Designing a minibinder for a Streptomyces ASCH domain protein

A leucine on a target loop stood out at this site, with side chains from both contacting binder helices gathered around it. The target was an ASCH domain-containing protein from Streptomyces, and the binder was a helical chain of 92 residues. Every structure and binding verdict here came from computation, and none from measurement.

Target sequence: MKTPTLYAPDSIRGITIKQPWAACILHGDKRVENRPRPWTPGWHLLHAGAAIDRAALRDPLVARTVRGLQLPTRAVLGLVRITGSHTDTGEPCSPWAQTERIHLDLDDVHPLALPVPCDGQLGPWRVPLDVYERVLLQLPQHLHALLPEAAS

Starting binder: MSELEKLAEKMAEQLINYLEDNMEEVGKDLTVEFIKEEIKEYLDNVDEYPEDFFEQVAAILLKKFEDGSPEGSEELYELFKKNEEEEKKKKQ

A model of the two together, with the target as the first chain:
């Protein structure tokens, strides 16, 4: 029997990021995300997609950041807040910033202890309610007050 | 259908979802270049795909618009045509 997909409140969206970049955010100091266009600020579930940027592993900064880490894919791995976006007008804002890209400003990063498997989507995607509920079970109680409630 | 064709179909479906969820912010910028830049975040080794792959994704997307997906697809089709014409003028 097919059940219609229920979604988390629209104020929380998913963001799909290739490994190893997802790990650089979750376990390193990467606090910009490079995108072709700005995104609406808000809380996002940080999802590692099926695709992997293998060439990135040759970058010494990336390699040193993710050394010894497992790099899960096809799963929500954490929580992050997009606070805004910008472009650089001179010096790069970060060693993680790419030229000629919009830089999403990231804050309040929280890794999950266990990946929550799910498929990702392009853009800021609507989060299935069951995925959101599994994520909430792993988050400390004080974060629940800052996040939208699961459907009542 | 080939692996590339299956992937192009999957990317077009992802674009439909993206447009459906973000119509007012995104639809006005829809071009083949937009498609290429957006789906790079979802693809392994994007430089290894043939250049016509992104045009194939666009063609599948336009067919989905003709079939009425997503809601507002008639406006999206017209925006795409307008935007592509403007892109061709810039590339002269």
């Amino acid at each position: 029997m097919k059940t219609p997909t229920l979604y988390a409140p629209d104020s929380i969206r998913g963001i799909t990021i290739k490994q190893p970049w997802a790990a650089c955010i979750l376990h390193g100091d990467k606090r910009v995300e490079n995108r072709p266009r700005p995104w609406t600020p808000g809380w996002h579930l940080l999802h590692a997609g099926a695709a992997i940027d293998r060439a990135a592993l040759r970058d010494p900064l990336v390699a040193r950041t993710v050394r010894g880490l497992q790099l899960p894919t096809r799963a929500v791995l954490g929580l992050v807040r997009i606070t805004g976006s910008h472009t650089d007008t001179g010096e790069p804002c970060s060693p993680w910033a790419q030229t000629e890209r919009i830089h999403l400003d990231l804050d309040d990063v929280h890794p999950l202890a266990l990946p929550v498997p799910c498929d990702g989507q392009l853009g800021p995607w609507r989060v299935p309610l069951d995925v959101y509920e599994r994520v909430l079970l792993q988050l400390p109680q004080h974060l629940h007050a800052l996040l939208p409630e699961a459907a009542s | 259908m080939s692996e590339l064709e299956k992937l192009a179909e999957k990317m077009a479906e992802q674009l439909i979802n993206y447009l459906e969820d973000n119509m007012e912010e995104v639809g006005k910028d829809l071009t083949v270049e937009f498609i290429k830049e957006e789906i790079k975040e979802y693809l392994d080794n994007v430089d290894e795909y043939p250049e016509d792959f992104f045009e194939q994704v666009a063609a599948i997307l336009l067919k989905k618009f003709e079939d009425g997906s997503p809601e507002g697809s008639e406006e999206l089709y017209e925006l795409f045509k307008k935007n592509e014409e403007e892109e061709k003028k810039k590339k002269q």

That leucine, target L122, lay against binder Q14, L15, Y18, I39 and Y42. Binder D29 and E41 formed salt bridges with target R37 and R101, respectively, while the binder's backbone hydrogen-bonded to target K18. Each design was made by mutating the best binder so far, called the template.

1. L15I, E25M and E38K sharply reduced predicted binding. Binder L15 had rested on target L122, and binder E25 had hydrogen-bonded to target R37 and T40. Methionine could not match glutamate's polar tip, but no reliable pose emerged to show which mutation mattered.

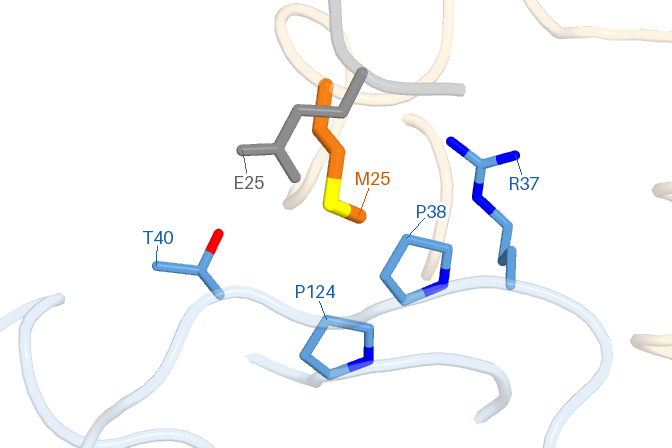
E25M is overlaid on the template's pose near target R37, T40 and P124, with the old side chain gray, the new one orange and target residues blue. Throughout, dashed lines are the polar contacts of just the one model drawn; only those that persist from model to model count as bonds in the text.

2. With V32F, D52S and S73A, computed binding went up, and this design became the template. None of these positions held a steady target contact before or after, and binder I39 left target L122, so the contacts did not explain the gain.

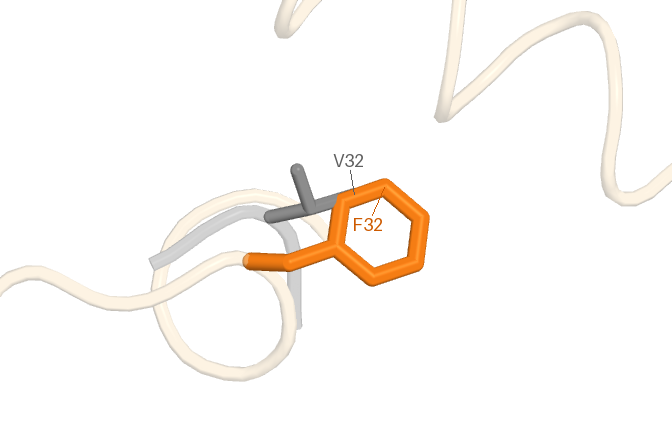
V32F appears with no target residue close enough to draw.

3. E37G with N45H underperformed badly in silico. Binder E37 had leaned on target P36, whereas binder N45 had no regular partner. Glycine may have both removed that packing and loosened the second helix, though the binder could not be placed with confidence.

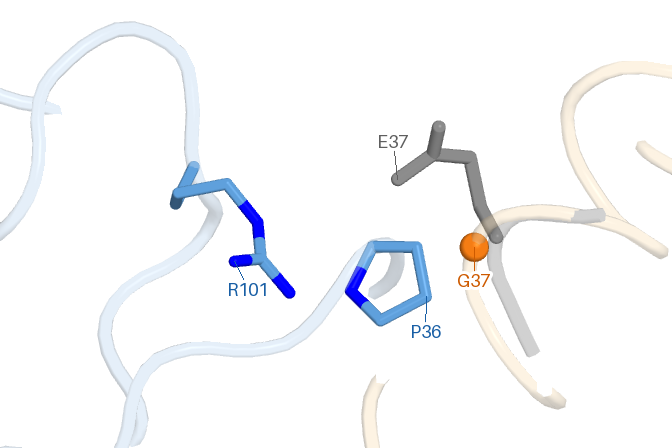
E37G is shown beside target P36 and R101.

4. After E25K and Y42H, computed binding fell steeply. Binder E25 had hydrogen-bonded to target T40, and binder Y42 had lain against target T16 and G120 through L122, bonding to the G120 backbone. Lysine may have been unwelcome near target R37, but the new pose was uncertain.

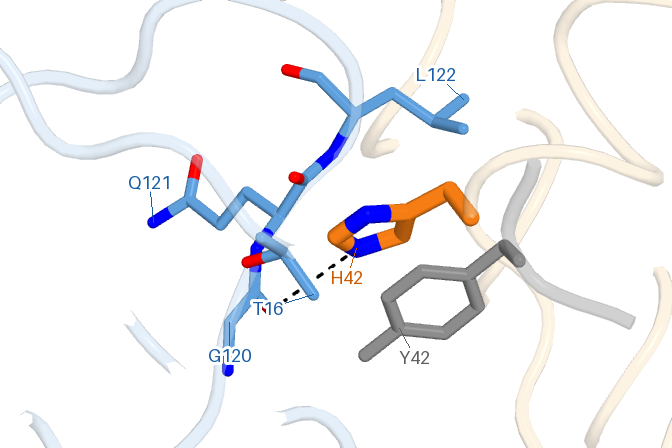
Y42H is shown with target T16, G120, Q121 and L122.

5. Y42S alone improved predicted binding and was carried forward. Serine gave up tyrosine's contacts and only grazed the target. Binder Q14 lost its bond to the target L122 backbone, while binder N17 gained a hydrogen bond to target Q121, and the binder D21 backbone one to target R13. Removing the ring probably let the first helix settle differently.

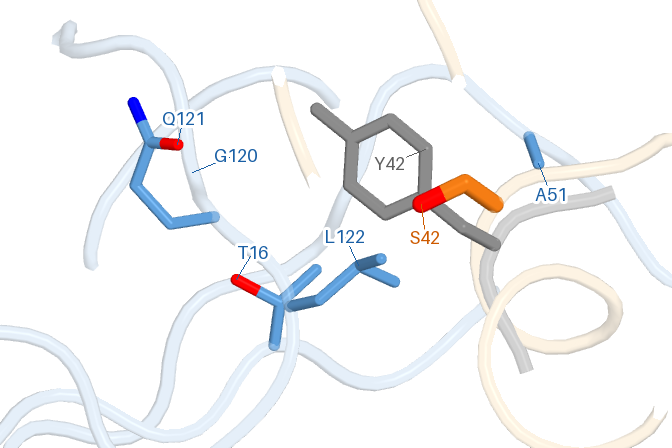
Y42S is shown among target T16, A51, Q121 and L122.

6. Predicted binding was greatly reduced by E25D, L43P and P70F. Proline bonded backbone to backbone with target A51, and salt bridges formed to target R37. However, binder positions 40 and 43 lost their backbone bonds to target K18, and binder N17 its bond to target Q121. Those losses may have outweighed the gains.

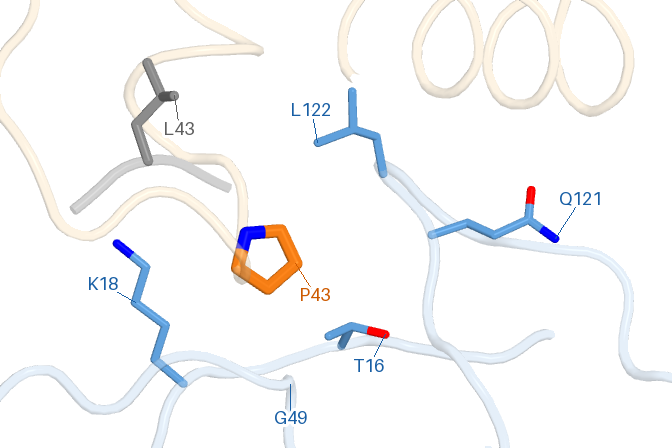
L43P is shown near target T16, K18 and Q121, with the old binder overlaid on the new pose.

7. E41Y with L43P outperformed the template in silico and replaced it. Binder E41 had sat near the like charge of target E33, whereas tyrosine spread across target N34, R35 and P36 and hydrogen-bonded to target R101. Proline nestled against target T16, G120 and Q121, with backbone bonds to target A50 and A51, and binder S42 took over the backbone bond to target K18. Relieved repulsion and broader packing plausibly both helped.

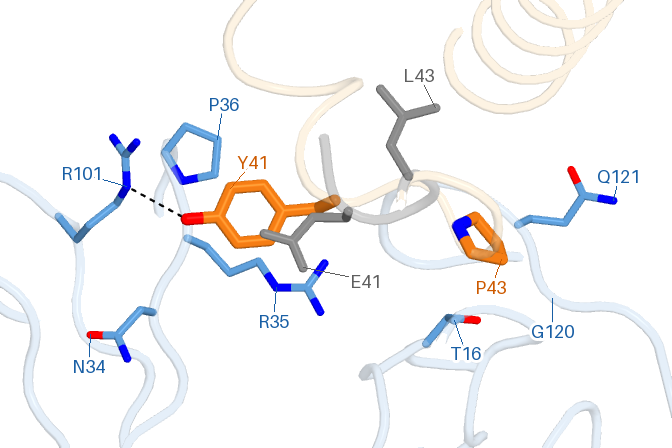
E41Y and L43P are shown with target T16, N34, R35, P36, R101, G120 and Q121.

8. D29E, F34Q and P43E sent computed binding far down. Target R37 lost both its salt bridge with binder D29 and its packing against binder F34, while glutamate at 43 kept none of proline's contacts. Any of these losses could have been responsible.

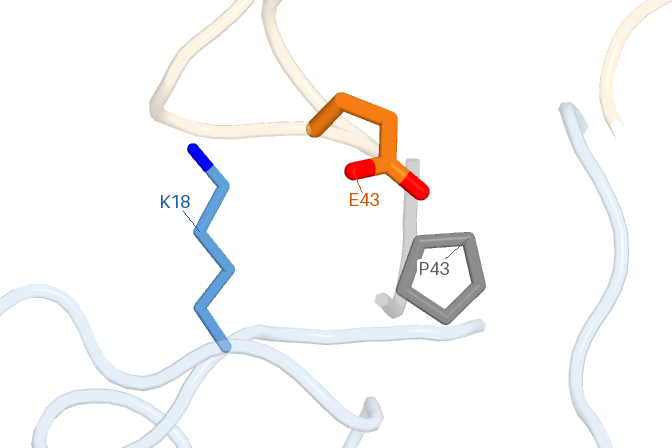
P43E is shown near target K18, with the old binder overlaid on the new pose.

9. P70F by itself reduced predicted binding. Neither residue engaged the target, yet binder D21 lost its bond to the target R126 backbone as binder Y18 gained contact with target P124. The proline may have shaped a binder loop, and its removal may also have hurt design 6.

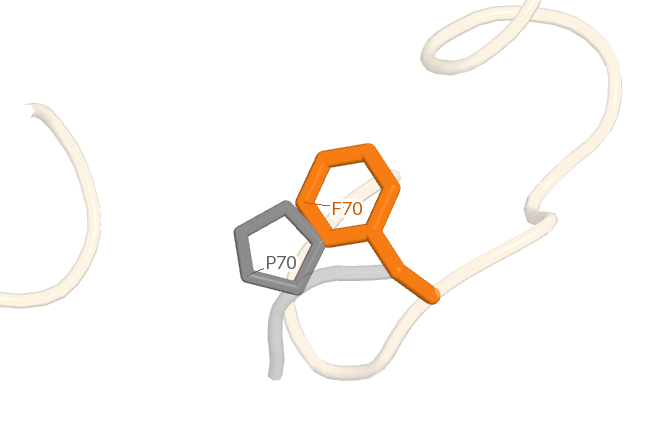
P70F appears with no target residue in drawing range.

10. The design carrying E13Q and E25D underperformed in silico. Position 13 stayed clear of the target, and position 25 went from glancing contacts to a backbone hydrogen bond with target R37, leaving the decline unexplained.

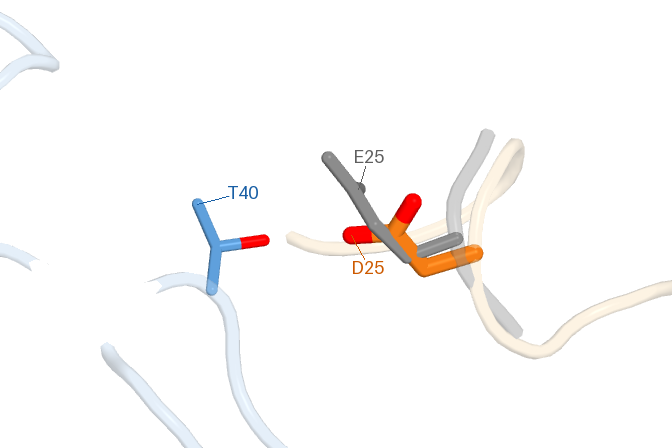
E25D is shown beside target T40.

11. E55K left predicted binding essentially unchanged, and the template stayed. This third-helix position had no lasting target contact with either charge, which probably explained its tolerance.

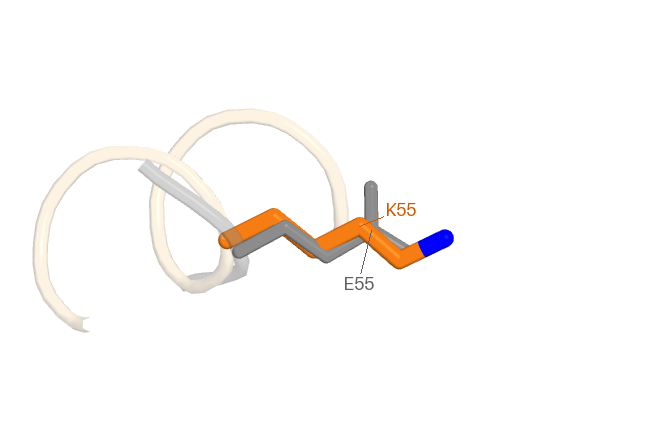
E55K is shown without any nearby target residue.

12. With L79Q, computed binding held about level, and the mutation was not kept. Neither leucine nor glutamine engaged the target from this spot in the fourth helix.

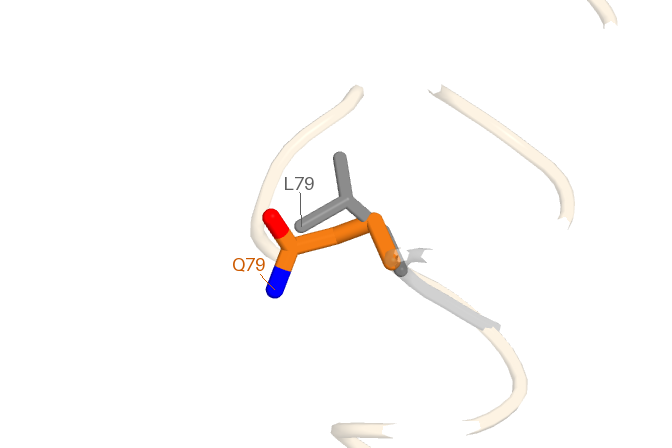
L79Q appears with no target residue near enough to include.

13. E74K and E87L reduced predicted binding markedly. Both lay in the fourth helix without steady target contacts, yet binder E37 lost its salt bridge to target R101, and binder S42 its backbone bond to target K18. The effect was presumably indirect.

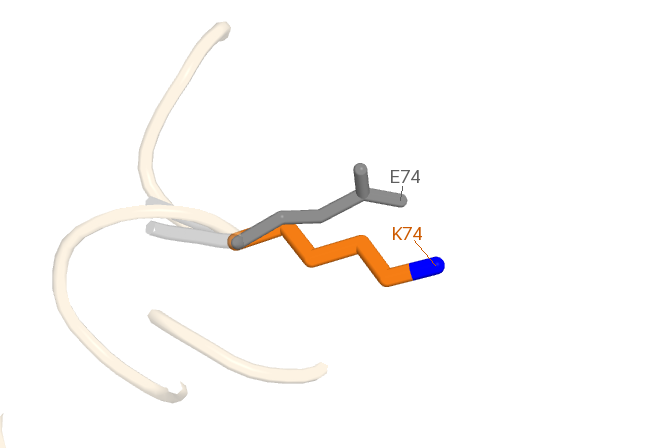
E74K is shown with no target residue close by.

14. E25D with F65L underperformed by a wide margin in silico. The binder adopted a different pose, in which position 25 lost its faint contacts and binder L65 brushed target Q121 and L122. Shrinking the phenylalanine may have disturbed packing between the helices, although its effect was not isolated.

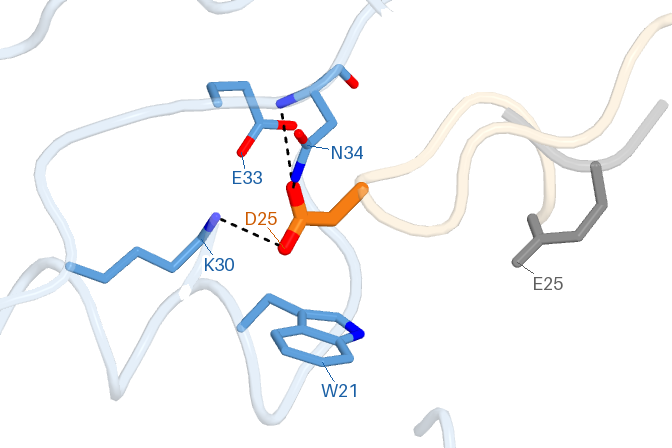
E25D is shown with target W21, K30, E33 and N34, with the old binder overlaid on the new pose.

15. Computed binding dropped sharply with M23P. Neither residue held a target contact, but binder V46 left target A51, and binder E25 gained a salt bridge to target R37. Proline lacks the amide hydrogen that a helix needs, so it likely distorted the first helix beside binder D21 and N22.

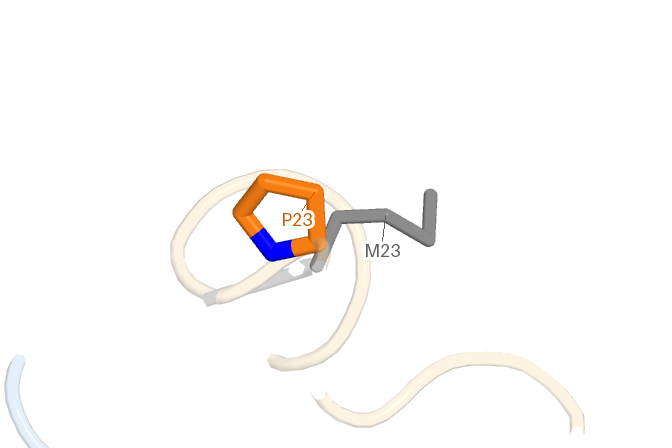
M23P appears without any target residue in range.

16. N17H and E38L greatly reduced predicted binding and left no dependable pose. Binder N17 had hydrogen-bonded to target Q121, and binder E38 had rested on target P36. Histidine may have fitted poorly, or removing an acid may have weakened attraction to this arginine-rich surface.

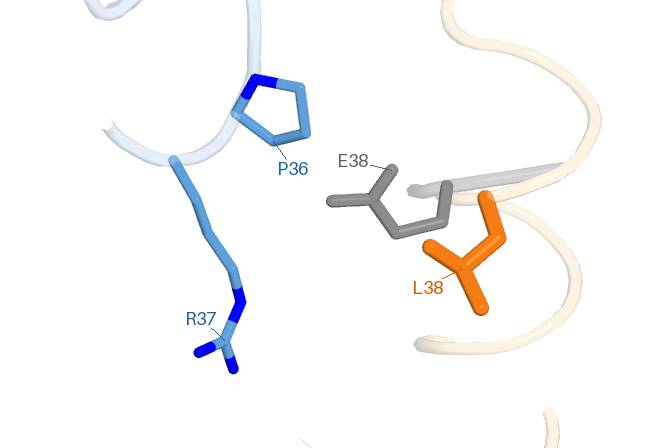
E38L is shown beside target P36 and R37.

17. With Y41E, P43L and N45D, computed binding went down. Binder E41 formed salt bridges with target R35 and R101 but again approached target E33. Leucine lost proline's packing, and binder positions 42 and 45 lost backbone bonds to target K18 as position 43 regained one. The new salt bridges apparently could not replace the fit of tyrosine and proline.

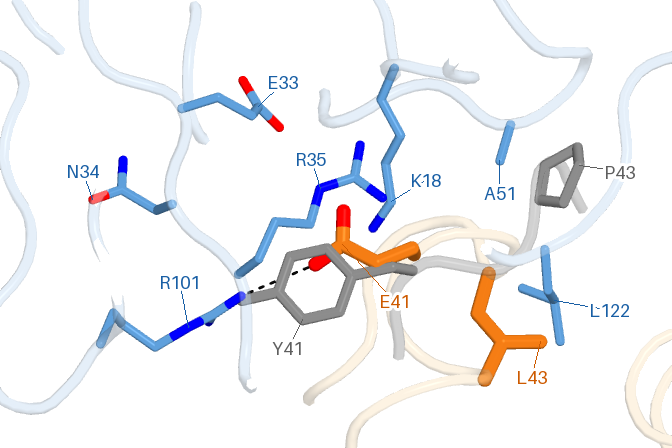
Y41E and P43L are shown with target K18, E33, R35, A51 and R101.

18. L15H, Y18F and S42F underperformed severely in silico, yielding no trustworthy pose. Binder L15 and Y18 had covered target L122, and the binder S42 backbone had bonded to target K18. A polar histidine against leucine, or renewed bulk at 42, could have spoiled the fit.

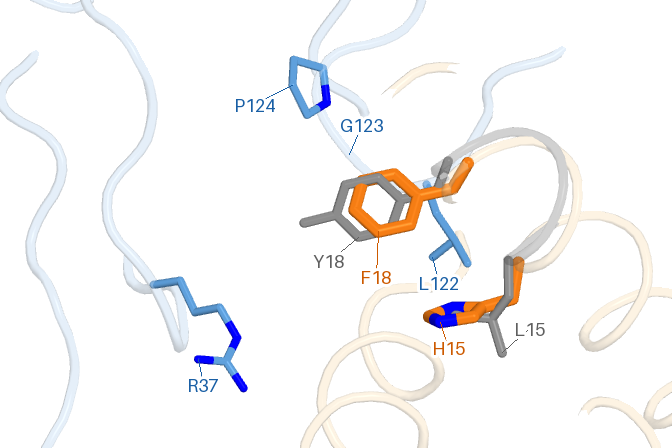
Y18F and L15H are shown with target R37, L122, G123 and P124.

Design 7 was the best overall, with predicted binding far above that of the starting binder. It carried V32F, E41Y, Y42S, L43P, D52S and S73A.

Final binder: MSELEKLAEKMAEQLINYLEDNMEEVGKDLTFEFIKEEIKYSPDNVDEYPESFFEQVAAILLKKFEDGSPEGAEELYELFKKNEEEEKKKKQ

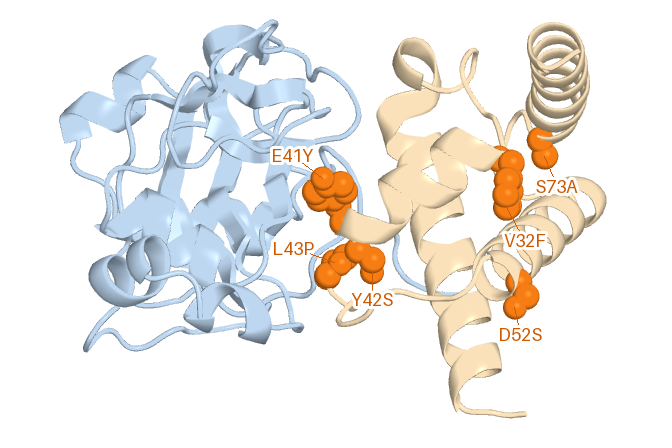
The final complex is shown with the target pale blue, the binder pale orange and the side chains that differ from the start as orange spheres.

The predictions favored a first helix that covered target L122 with binder Q14, L15 and Y18, while polar N17, D21 and N22 supplied hydrogen bonds around it. They favored keeping an acid at binder 29 and an aromatic ring at 34 against target R37. At binder 41 to 43 they preferred tyrosine along target N34 to P36, then a small serine, then proline against target T16, with the neighboring backbone free to bond to target K18. Of these preferences, only the serine was tested alone.

The predictions argued against a bulky ring at binder 42, proline at 23 in the first helix, phenylalanine at 70 and, less certainly, an acid at 41 near target E33. They also warned against treating positions outside the interface as free to change, since some of these probably held the contacting residues in place.